# Recognition of a phage AdoMet_MTases domain protein by an antibody Fv

The target was an AdoMet_MTases domain-containing protein from an uncultured Caudovirales phage.

Target sequence: MKATKKAWKSATDNLRARQVQRQHTDDNRTAPNVLRDYKLHLQKCGFGESILDVGCGGQFLKTQIPSDVHYIGIDAFPIDGIDTLKLAIEDDESLVLSVDTVCCMAVLDNCRNFDKAIENIKQIAKKNIIILTGIDIEVDQYHTFKLQLEDFSERFKDWNQTHYEELTPKVWLLCYSR

Starting Fv, numbered sequentially along each chain: VH: QVQLQESGPGLVKPSETLSLTCTVSGGSISSSRAYWGWIRQPPGKGLEWIGSILRNGRTLYNPSLKSRVTISVDTSKNQFSLKMNSMTAADTAVYYCARFPPAPPSLLSPGEDDDLGYWGQGTLVTVSS VL: QSALTQPPSVSGAPGQRVAISCTGSSASMSKNIAVHWYQQLPRTAPKLLIYGNNQRPSGVPDRFSGSQSGTSASLVITGLQPEDEADYFCQSYDFNLKREVFGTGTKVTVL

Predicted structure:
Amino acid sequence: MKATKKAWKSATDNLRARQVQRQHTDDNRTAPNVLRDYKLHLQKCGFGESILDVGCGGQFLKTQIPSDVHYIGIDAFPIDGIDTLKLAIEDDESLVLSVDTVCCMAVLDNCRNFDKAIENIKQIAKKNIIILTGIDIEVDQYHTFKLQLEDFSERFKDWNQTHYEELTPKVWLLCYSR
Amino acid sequence: QVQLQESGPGLVKPSETLSLTCTVSGGSISSSRAYWGWIRQPPGKGLEWIGSILRNGRTLYNPSLKSRVTISVDTSKNQFSLKMNSMTAADTAVYYCARFPPAPPSLLSPGEDDDLGYWGQGTLVTVSS
Amino acid sequence: QSALTQPPSVSGAPGQRVAISCTGSSASMSKNIAVHWYQQLPRTAPKLLIYGNNQRPSGVPDRFSGSQSGTSASLVITGLQPEDEADYFCQSYDFNLKREVFGTGTKVTVL
């Protein structure tokens, strides 16, 4: 599964603009949001002593992990002022990384090359892979691929699925270990 | 303990191809979170990375050298090799093979640091007409 | 060409503390990018001294330590010994240049 670079950047830009707008209209301090409870997702799946945050954006995941866990954030389109490696997970340069756990929080349905992303994630992760993803969501201005659960099960058949949960309609938490 | 040894010609004519081999003993090339590479140091100058073999057998090259460099591996002989085409006097240097630590920071499994950071003794390659 | 800058030399008497700086960019040195340090004795191969900013391989004395903050890293030698007279250089991966980069090197002289 591949998208053009232009379509991929456009979907990424649109998704970030939507997230900024939601911060002004949604205040998660007063209403729990199960999709944003990354601390709980990490606890369900296990995460070891190091984490790679793929498509890290503003690095919200970093705020949800213990301070003694080593954190690395990568994003193809870094936000100014945030300590992020400018790197797409599909790039061969990503293979210099090695961590206990790779986290993909709402990013894989908005990547350029799904097969390459999964291949590289599986090589970088020593112990765990944690995926929060939309399933059966139409391709639009925010999403480059319509992903199905079979797209993950087929590509992760050599890993143990340790968690498998629809958190809200069409949004799934998937955890793999080896 | 891992040991690396370079072998190949010490003298290469301009425009010809350099061919070097690194023989690894005391460990296996194919199973580490670390990676194996070639570095050179011209006389009186700094170290320059040439390229490395990553996990899964893929290679990364210094972009400034990529057009004329090939790194290959022979796992049955526990060796990896450098070919560099179109040699010039500017390519005169000591050439090293090495096992690099992972970068950026990575947690190593127990025992991985025993093999980490060994370089070969280096071999001087002179390009002379 | 080096992307990491070091002082050309430092010196100290036996038993003293010396520090060697290594300065890079946000692409070669940050919280996300490890710095490694090597010792190269005269006419010998480089030897890994510090990896992952502050980790010592087995067999490296604890008088060698490393740290990293911002775009700068430091190797510290305490209790300086005559056998520490060598060249020292840093290494990291530069994600903009897409290459391993090495420091310019620092000669440590024991007085």
């Amino acid at each position: 599964m591949k998208a053009t670079k232009k379509a991929w950047k456009s979907a990424t830009d649109n998704l970030r603009a939507r997230q900024v707008q939601r911060q002004h209209t949604d205040d998660n301090r007063t209403a729990p949001n199960v999709l944003r409870d990354y601390k709980l997702h990490l606890q369900k799946c296990g995460f070891g002593e190091s984490i790679l945050d793929v498509g890290c954006g503003g690095q919200f995941l970093k705020t949800q992990i213990p301070s003694d866990v080593h954190y690395i954030g990568i994003d193809a389109f870094p936000i100014d002022g945030i300590d992020t490696l400018k790197l797409a997970i599909e790039d061969d340069e990503s293979l210099v990384l090695s961590v206990d756990t790779v986290c993909c929080m709402a990013v894989l349905d908005n990547c350029r090359n799904f097969d390459k992303a999964i291949e590289n994630i599986k090589q970088i992760a020593k112990k765990n892979i944690i995926i929060l993803t939309g399933i059966d969501i139409e391709v639009d201005q925010y999403h480059t691929f319509k992903l199905q659960l079979e797209d993950f099960s087929e590509r992760f058949k050599d890993w143990n699925q340790t968690h498998y949960e629809e958190l809200t309609p069409k949004v799934w938490l998937l955890c793999y270990s080896r | 303990q891992v040991q690396l040894q370079e072998s190949g010609p010490g003298l290469v004519k301009p425009s010809e191809t350099l061919s070097l081999t690194c023989t690894v003993s005391g460990g296996s090339i194919s199973s580490s979170r670390a990676y194996w590479g070639w570095i050179r140091q011209p006389p009186g100058k700094g170290l320059e990375w040439i390229g490395s073999i990553l996990r899964n057998g893929r290679t990364l090259y210094n972009p400034s050298l990529k057009s004329r460099v090939t790194i290959s591996v022979d796992t049955s002989k526990n060796q990896f090799s450098l070919k560099m085409n179109s040699m010039t006097a500017a390519d005169t240097a000591v050439y090293y093979c090495a096992r690099f630590p992972p970068a950026p920071p990575s947690l190593l499994s127990p025992g991985e640091d025993d093999d980490l950071g060994y370089w070969g003794q280096g071999t001087l390659v002179t390009v002379s007409s | 060409q080096s992307a990491l800058t070091q002082p050309p030399s430092v010196s100290g008497a036996p038993g003293q503390r010396v520090a060697i700086s290594c300065t890079g960019s946000s692409a070669s040195m940050s919280k996300n990018i490890a710095v490694h340090w090597y010792q190269q004795l005269p006419r010998t191969a480089p030897k890994l001294l510090i990896y992952g900013n502050n980790q010592r391989p087995s067999g490296v004395p604890d008088r060698f330590s490393g740290s990293q903050s911002g775009t700068s890293a430091s190797l510290v030698i305490t209790g300086l010994q005559p056998e520490d007279e060598a060249d020292y250089f840093c290494q990291s991966y530069d994600f903009n240049l897409k290459r391993e980069v090495f420091g310019t090197g620092t000669k440590v002289t024991v007085l």

All structures and outcomes here were computed by structure prediction, and none was measured in an assay.

## CDR-H3 at target I72 and L97

Heavy-chain P104V with light-chain N53S increased predicted affinity over the starting Fv. In CDR-H3, P104 had rested against target L97, whereas the branched, nonpolar valine reached both L97 and I72. Light-chain position 53 made no lasting contact either way, so valine was the likelier, though unproven, cause. This mutant became the template.

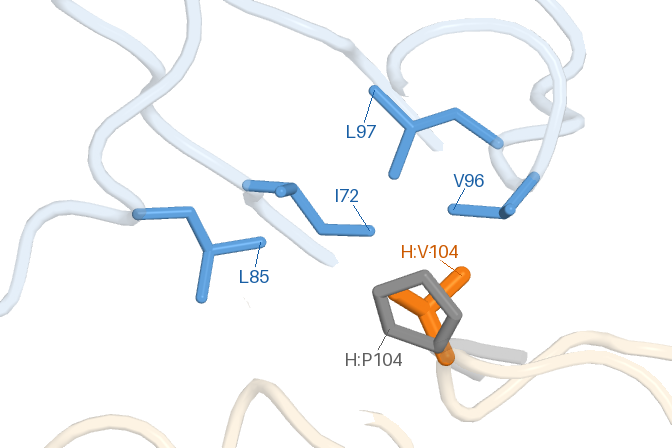
Heavy-chain P104V near target I72 and L97, with the old side chain gray, the new one orange and target residues blue. In every panel, a dashed line is a polar contact in that particular model; the discussion ignores those that don't recur across predictions.

The reversion heavy-chain V104P, paired with light-chain S30N, scored below the template. Proline touched target I72, L97 and S98, while CDR-L1 position 30 still only grazed D83 and L85. Hydrogen bonds from heavy-chain N56 and P105 disappeared, but others formed, leaving the decline without a clear explanation.

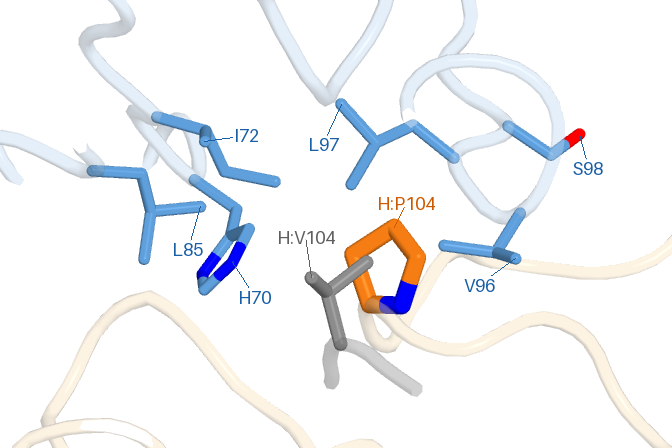
Heavy-chain V104P near target I72, L97 and S98.

## CDR-H2 and the light-chain loops

Heavy-chain L54A with light-chain N32D was far less likely to bind, by the model. No reliable pose emerged. In the template, L54 of CDR-H2 lay against target L95, and N32 of CDR-L1 hydrogen-bonded to the backbone of target D83. Alanine may have been too short, or the new aspartate repelled by D83.

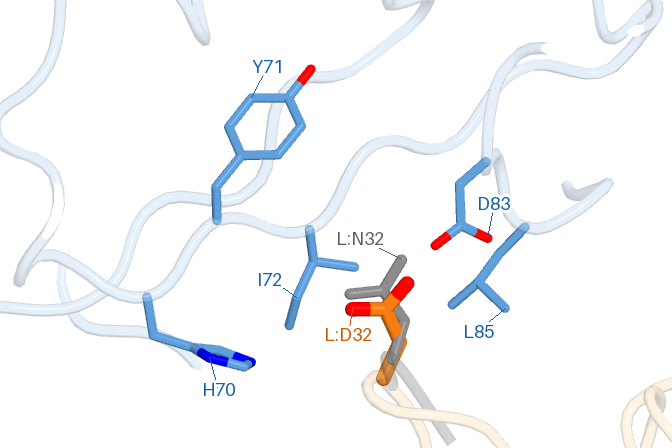
Light-chain N32D near target D83 and L85.

Heavy-chain L54N with light-chain F95V was computed to be strongly unfavorable. Again the complex could not be placed with confidence. F95 of CDR-L3 had covered target L85, L87 and V96, a nonpolar patch probably too broad for valine, while asparagine put a polar group where leucine had met target L95. Either change could have been responsible.

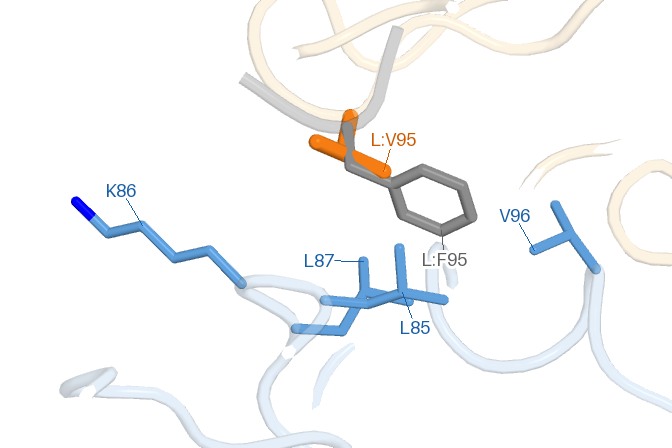
Light-chain F95V near target L85, L87 and V96.

## Around target E49, H70 and E93

Heavy-chain L108R left predicted affinity about the same, and the template was kept. The CDR-H3 leucine had no stable partner, and arginine merely brushed target E49, forming no salt bridge despite the opposite charge.

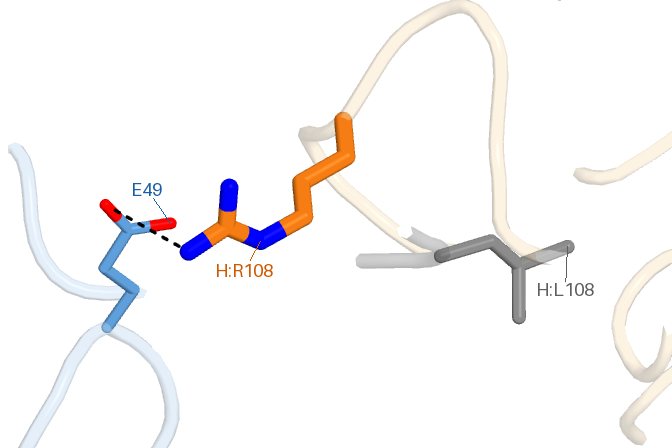
Heavy-chain L108R near target E49, with the old binder laid onto the new pose.

Heavy-chain P105H with light-chain K98N scored level with the template and was not retained. Histidine kept the backbone hydrogen bond to target H70 and also leaned against that residue. In CDR-L3, asparagine touched target E93 as lysine had, suggesting that this contact did not need a positive charge.

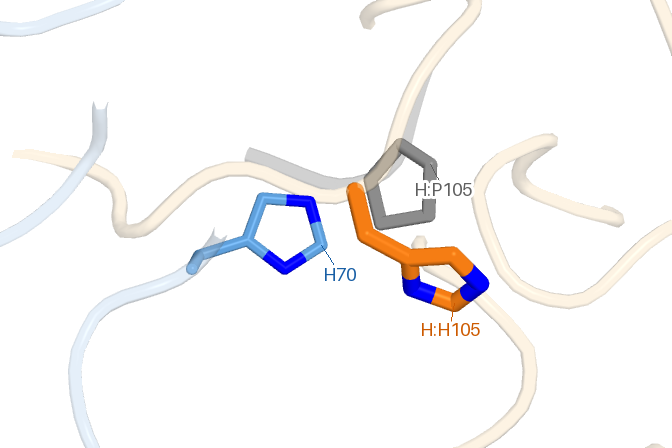
Heavy-chain P105H near target H70.

Heavy-chain L54D with light-chain K98R was predicted to destabilize the complex greatly. Arginine gained a salt bridge to target E93, but aspartate traded leucine's contact with target L95 for a hydrogen bond to Q123. Nearby, heavy-chain R58 lost its salt bridge to target D92. The new polar bonds apparently could not make up for these losses.

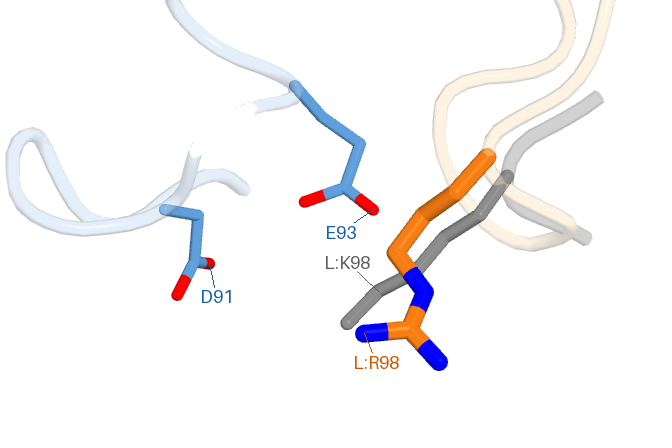
Light-chain K98R near target D91 and E93.

## The target helix from D92 to V96

Heavy-chain Y35L scored far above the template. The CDR-H1 tyrosine had made no consistent contact, whereas leucine settled against target V96. Heavy-chain R33 and L54 also gained contacts with target Q123, so the smaller side chain may have let the surfaces fit together more closely. The gain belonged to this single mutation, which was carried forward.

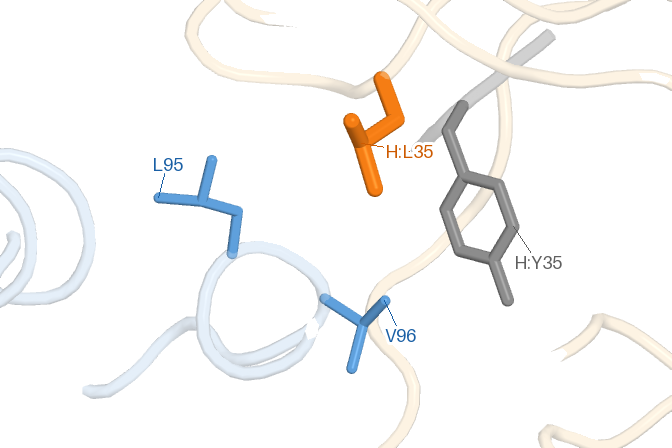
Heavy-chain Y35L near target L95 and V96.

With heavy-chain L54Y/V104I, predicted affinity decreased sharply. Isoleucine kept valine's partners, target I72 and L97, but tyrosine hydrogen-bonded to Q123 and lost L95. Small, polar, acidic and aromatic replacements of heavy-chain L54 had all fared badly. That pattern suggested a need for leucine's nonpolar shape, although each came with a second mutation.

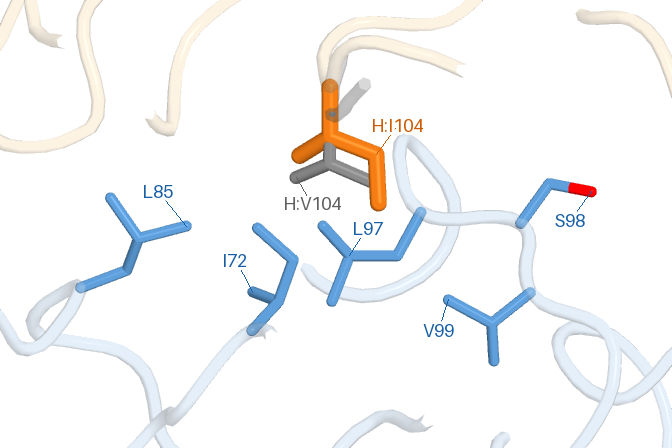
Heavy-chain V104I near target I72 and L97.

Heavy-chain S109A with light-chain K98P made binding much less likely in the model. Position 109 of CDR-H3 had no regular partner before or after, and proline still touched target E93, so the direct contacts explained little. Proline may have strained the CDR-L3 backbone. Elsewhere, heavy-chain R58 lost target L95 and N120, and L54 lost Q123.

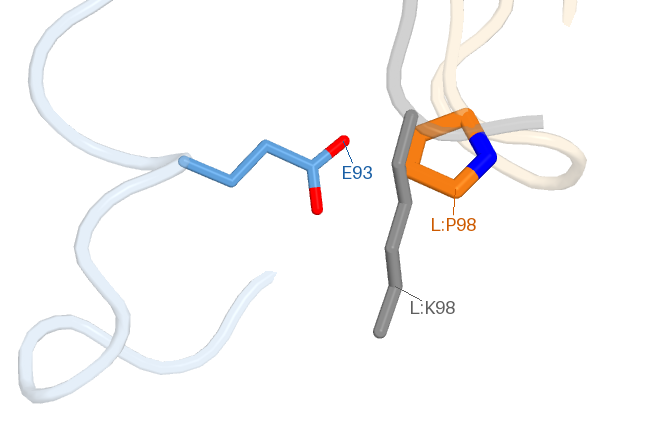
Light-chain K98P near target E93.

## CDR-H3 and its neighboring loops

Heavy-chain P102N/L107P was predicted to stabilize the complex. Asparagine kept proline's contact with target S98 and added a hydrogen bond to its backbone, which proline could not donate. L107 had only skimmed target E49 and K126, while P107 sat against E49 and H70. Heavy-chain S106 gained a hydrogen bond to target S50, and E112 a salt bridge to K126. The loop seemed better seated, and both mutations entered the template, their contributions unseparated.

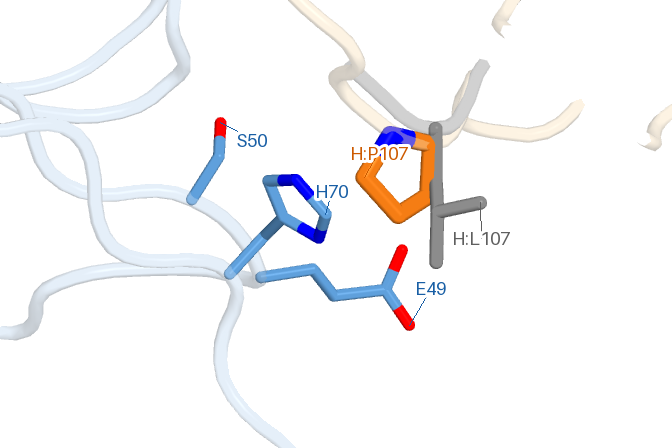
Heavy-chain L107P near target E49, S50 and H70.

Heavy-chain D115N with light-chain S30D was computed to be roughly neutral and was set aside. Asparagine gave up a hydrogen bond to target S98 and a salt bridge to K126, while the previously unengaged light-chain position brought a negative charge near target D83. New contacts, heavy-chain V104 with target V99 and light-chain F95 with E93, may have compensated.

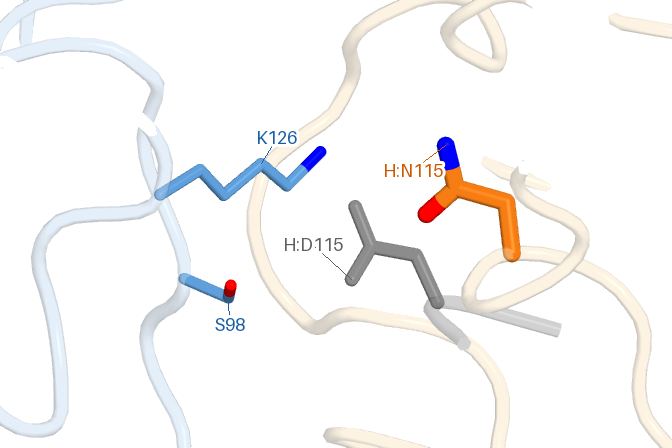
Heavy-chain D115N near target S98 and K126.

Heavy-chain P105E produced no clear change in predicted affinity, so proline stayed. Both residues only grazed target H70 and I72. Together with the earlier histidine, this suggested that the side chain mattered little here.

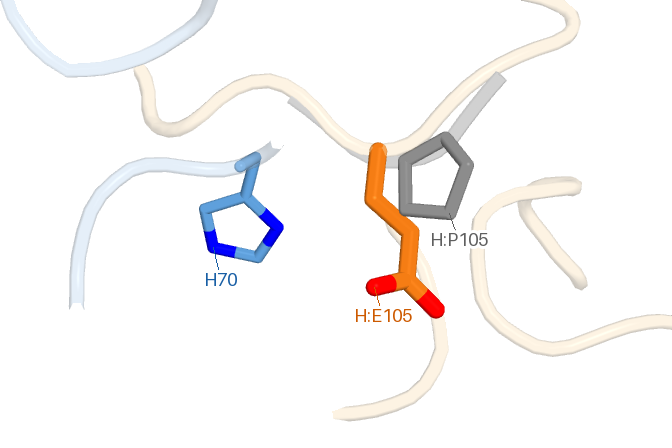
Heavy-chain P105E near target H70.

Heavy-chain L35H/L60I scored about the same as the template and was not adopted. Histidine preserved the contact with target V96, while position 60 of CDR-H2 shifted from target D92 to E93. Since both leucine and histidine reached V96 where tyrosine had not, size may have mattered more than strict hydrophobicity at position 35.

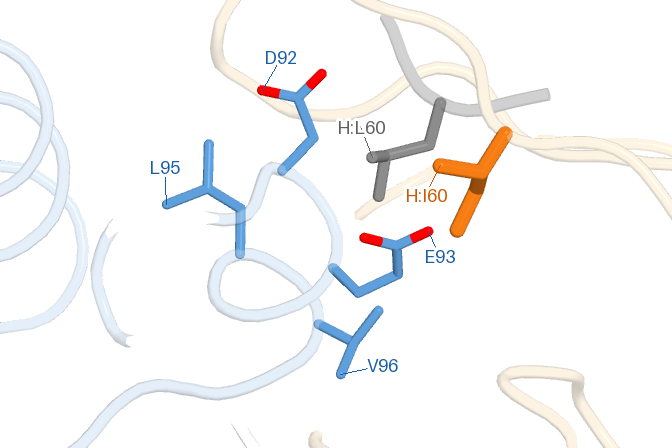
Heavy-chain L60I near target D92 and E93.

The heavy-chain S109H mutant was about as likely to bind as the template, by the model, and did not replace it. Serine had by then acquired a hydrogen bond to target K127. Histidine kept it, added one to D100 and touched E49. Extra bonds to these charged loop residues perhaps only replaced bonds to water.

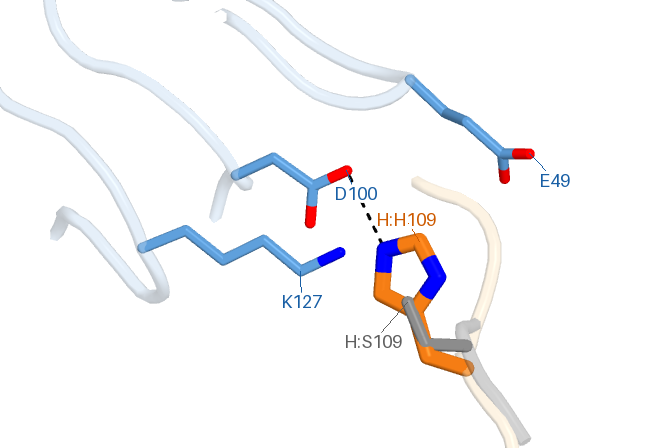
Heavy-chain S109H near target E49, D100 and K127.

Heavy-chain L108V was computed to be neither favorable nor unfavorable, and leucine remained. A glancing contact with target K126 vanished, as did the bond from heavy-chain S109 to target K127. Like the arginine before it, valine pointed to a peripheral position.

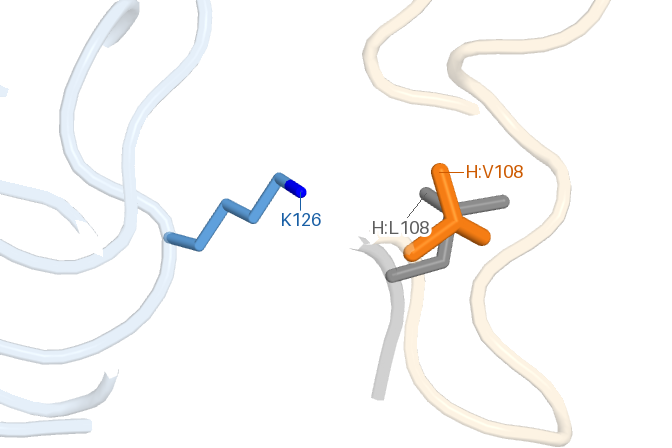
Heavy-chain L108V near target K126.

## What the target asked of a binder

The best design carried heavy-chain Y35L/P102N/P104V/L107P and light-chain N53S, and it scored far above the starting Fv.

Final Fv: VH: QVQLQESGPGLVKPSETLSLTCTVSGGSISSSRALWGWIRQPPGKGLEWIGSILRNGRTLYNPSLKSRVTISVDTSKNQFSLKMNSMTAADTAVYYCARFPNAVPSPLSPGEDDDLGYWGQGTLVTVSS VL: QSALTQPPSVSGAPGQRVAISCTGSSASMSKNIAVHWYQQLPRTAPKLLIYGSNQRPSGVPDRFSGSQSGTSASLVITGLQPEDEADYFCQSYDFNLKREVFGTGTKVTVL

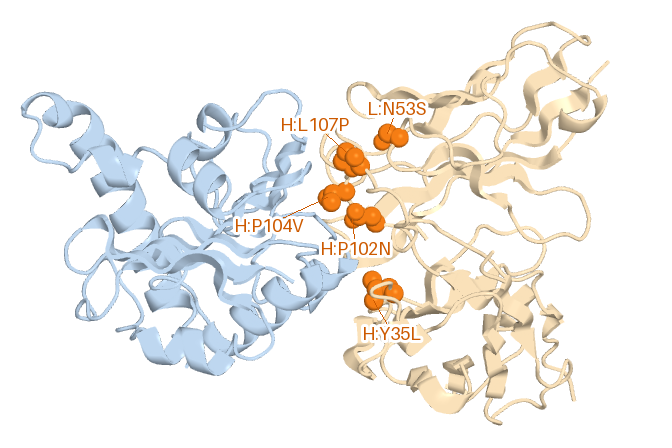
The whole final complex, with the target pale blue, the binder pale orange and side chains that differ from the start as orange spheres.

The predictions favored well-fitted nonpolar side chains over the target's hydrophobic residues. The clearest case was heavy-chain L35 on target V96, where histidine was tolerated and tyrosine fared much worse. Mostly paired mutations also supported heavy-chain L54 on target L95, heavy-chain V104 on target I72 and L97, and light-chain F95 over target L85, L87 and V96.

Around this core, the preferred design used heavy-chain N102 to hydrogen-bond to the backbone of target S98, and a compact P107 against target E49 and H70. It retained hydrogen bonds from heavy-chain R33 to target Q123 and from light-chain N32 to target D83, and a salt bridge from heavy-chain R58 to target D92.

The changes to avoid, by the model, were replacing heavy-chain L54 and, less certainly, shrinking light-chain F95, making light-chain 32 acidic or putting proline at light-chain 98. Larger or charged side chains at heavy-chain 105, 108 and 109 brought no predicted gain.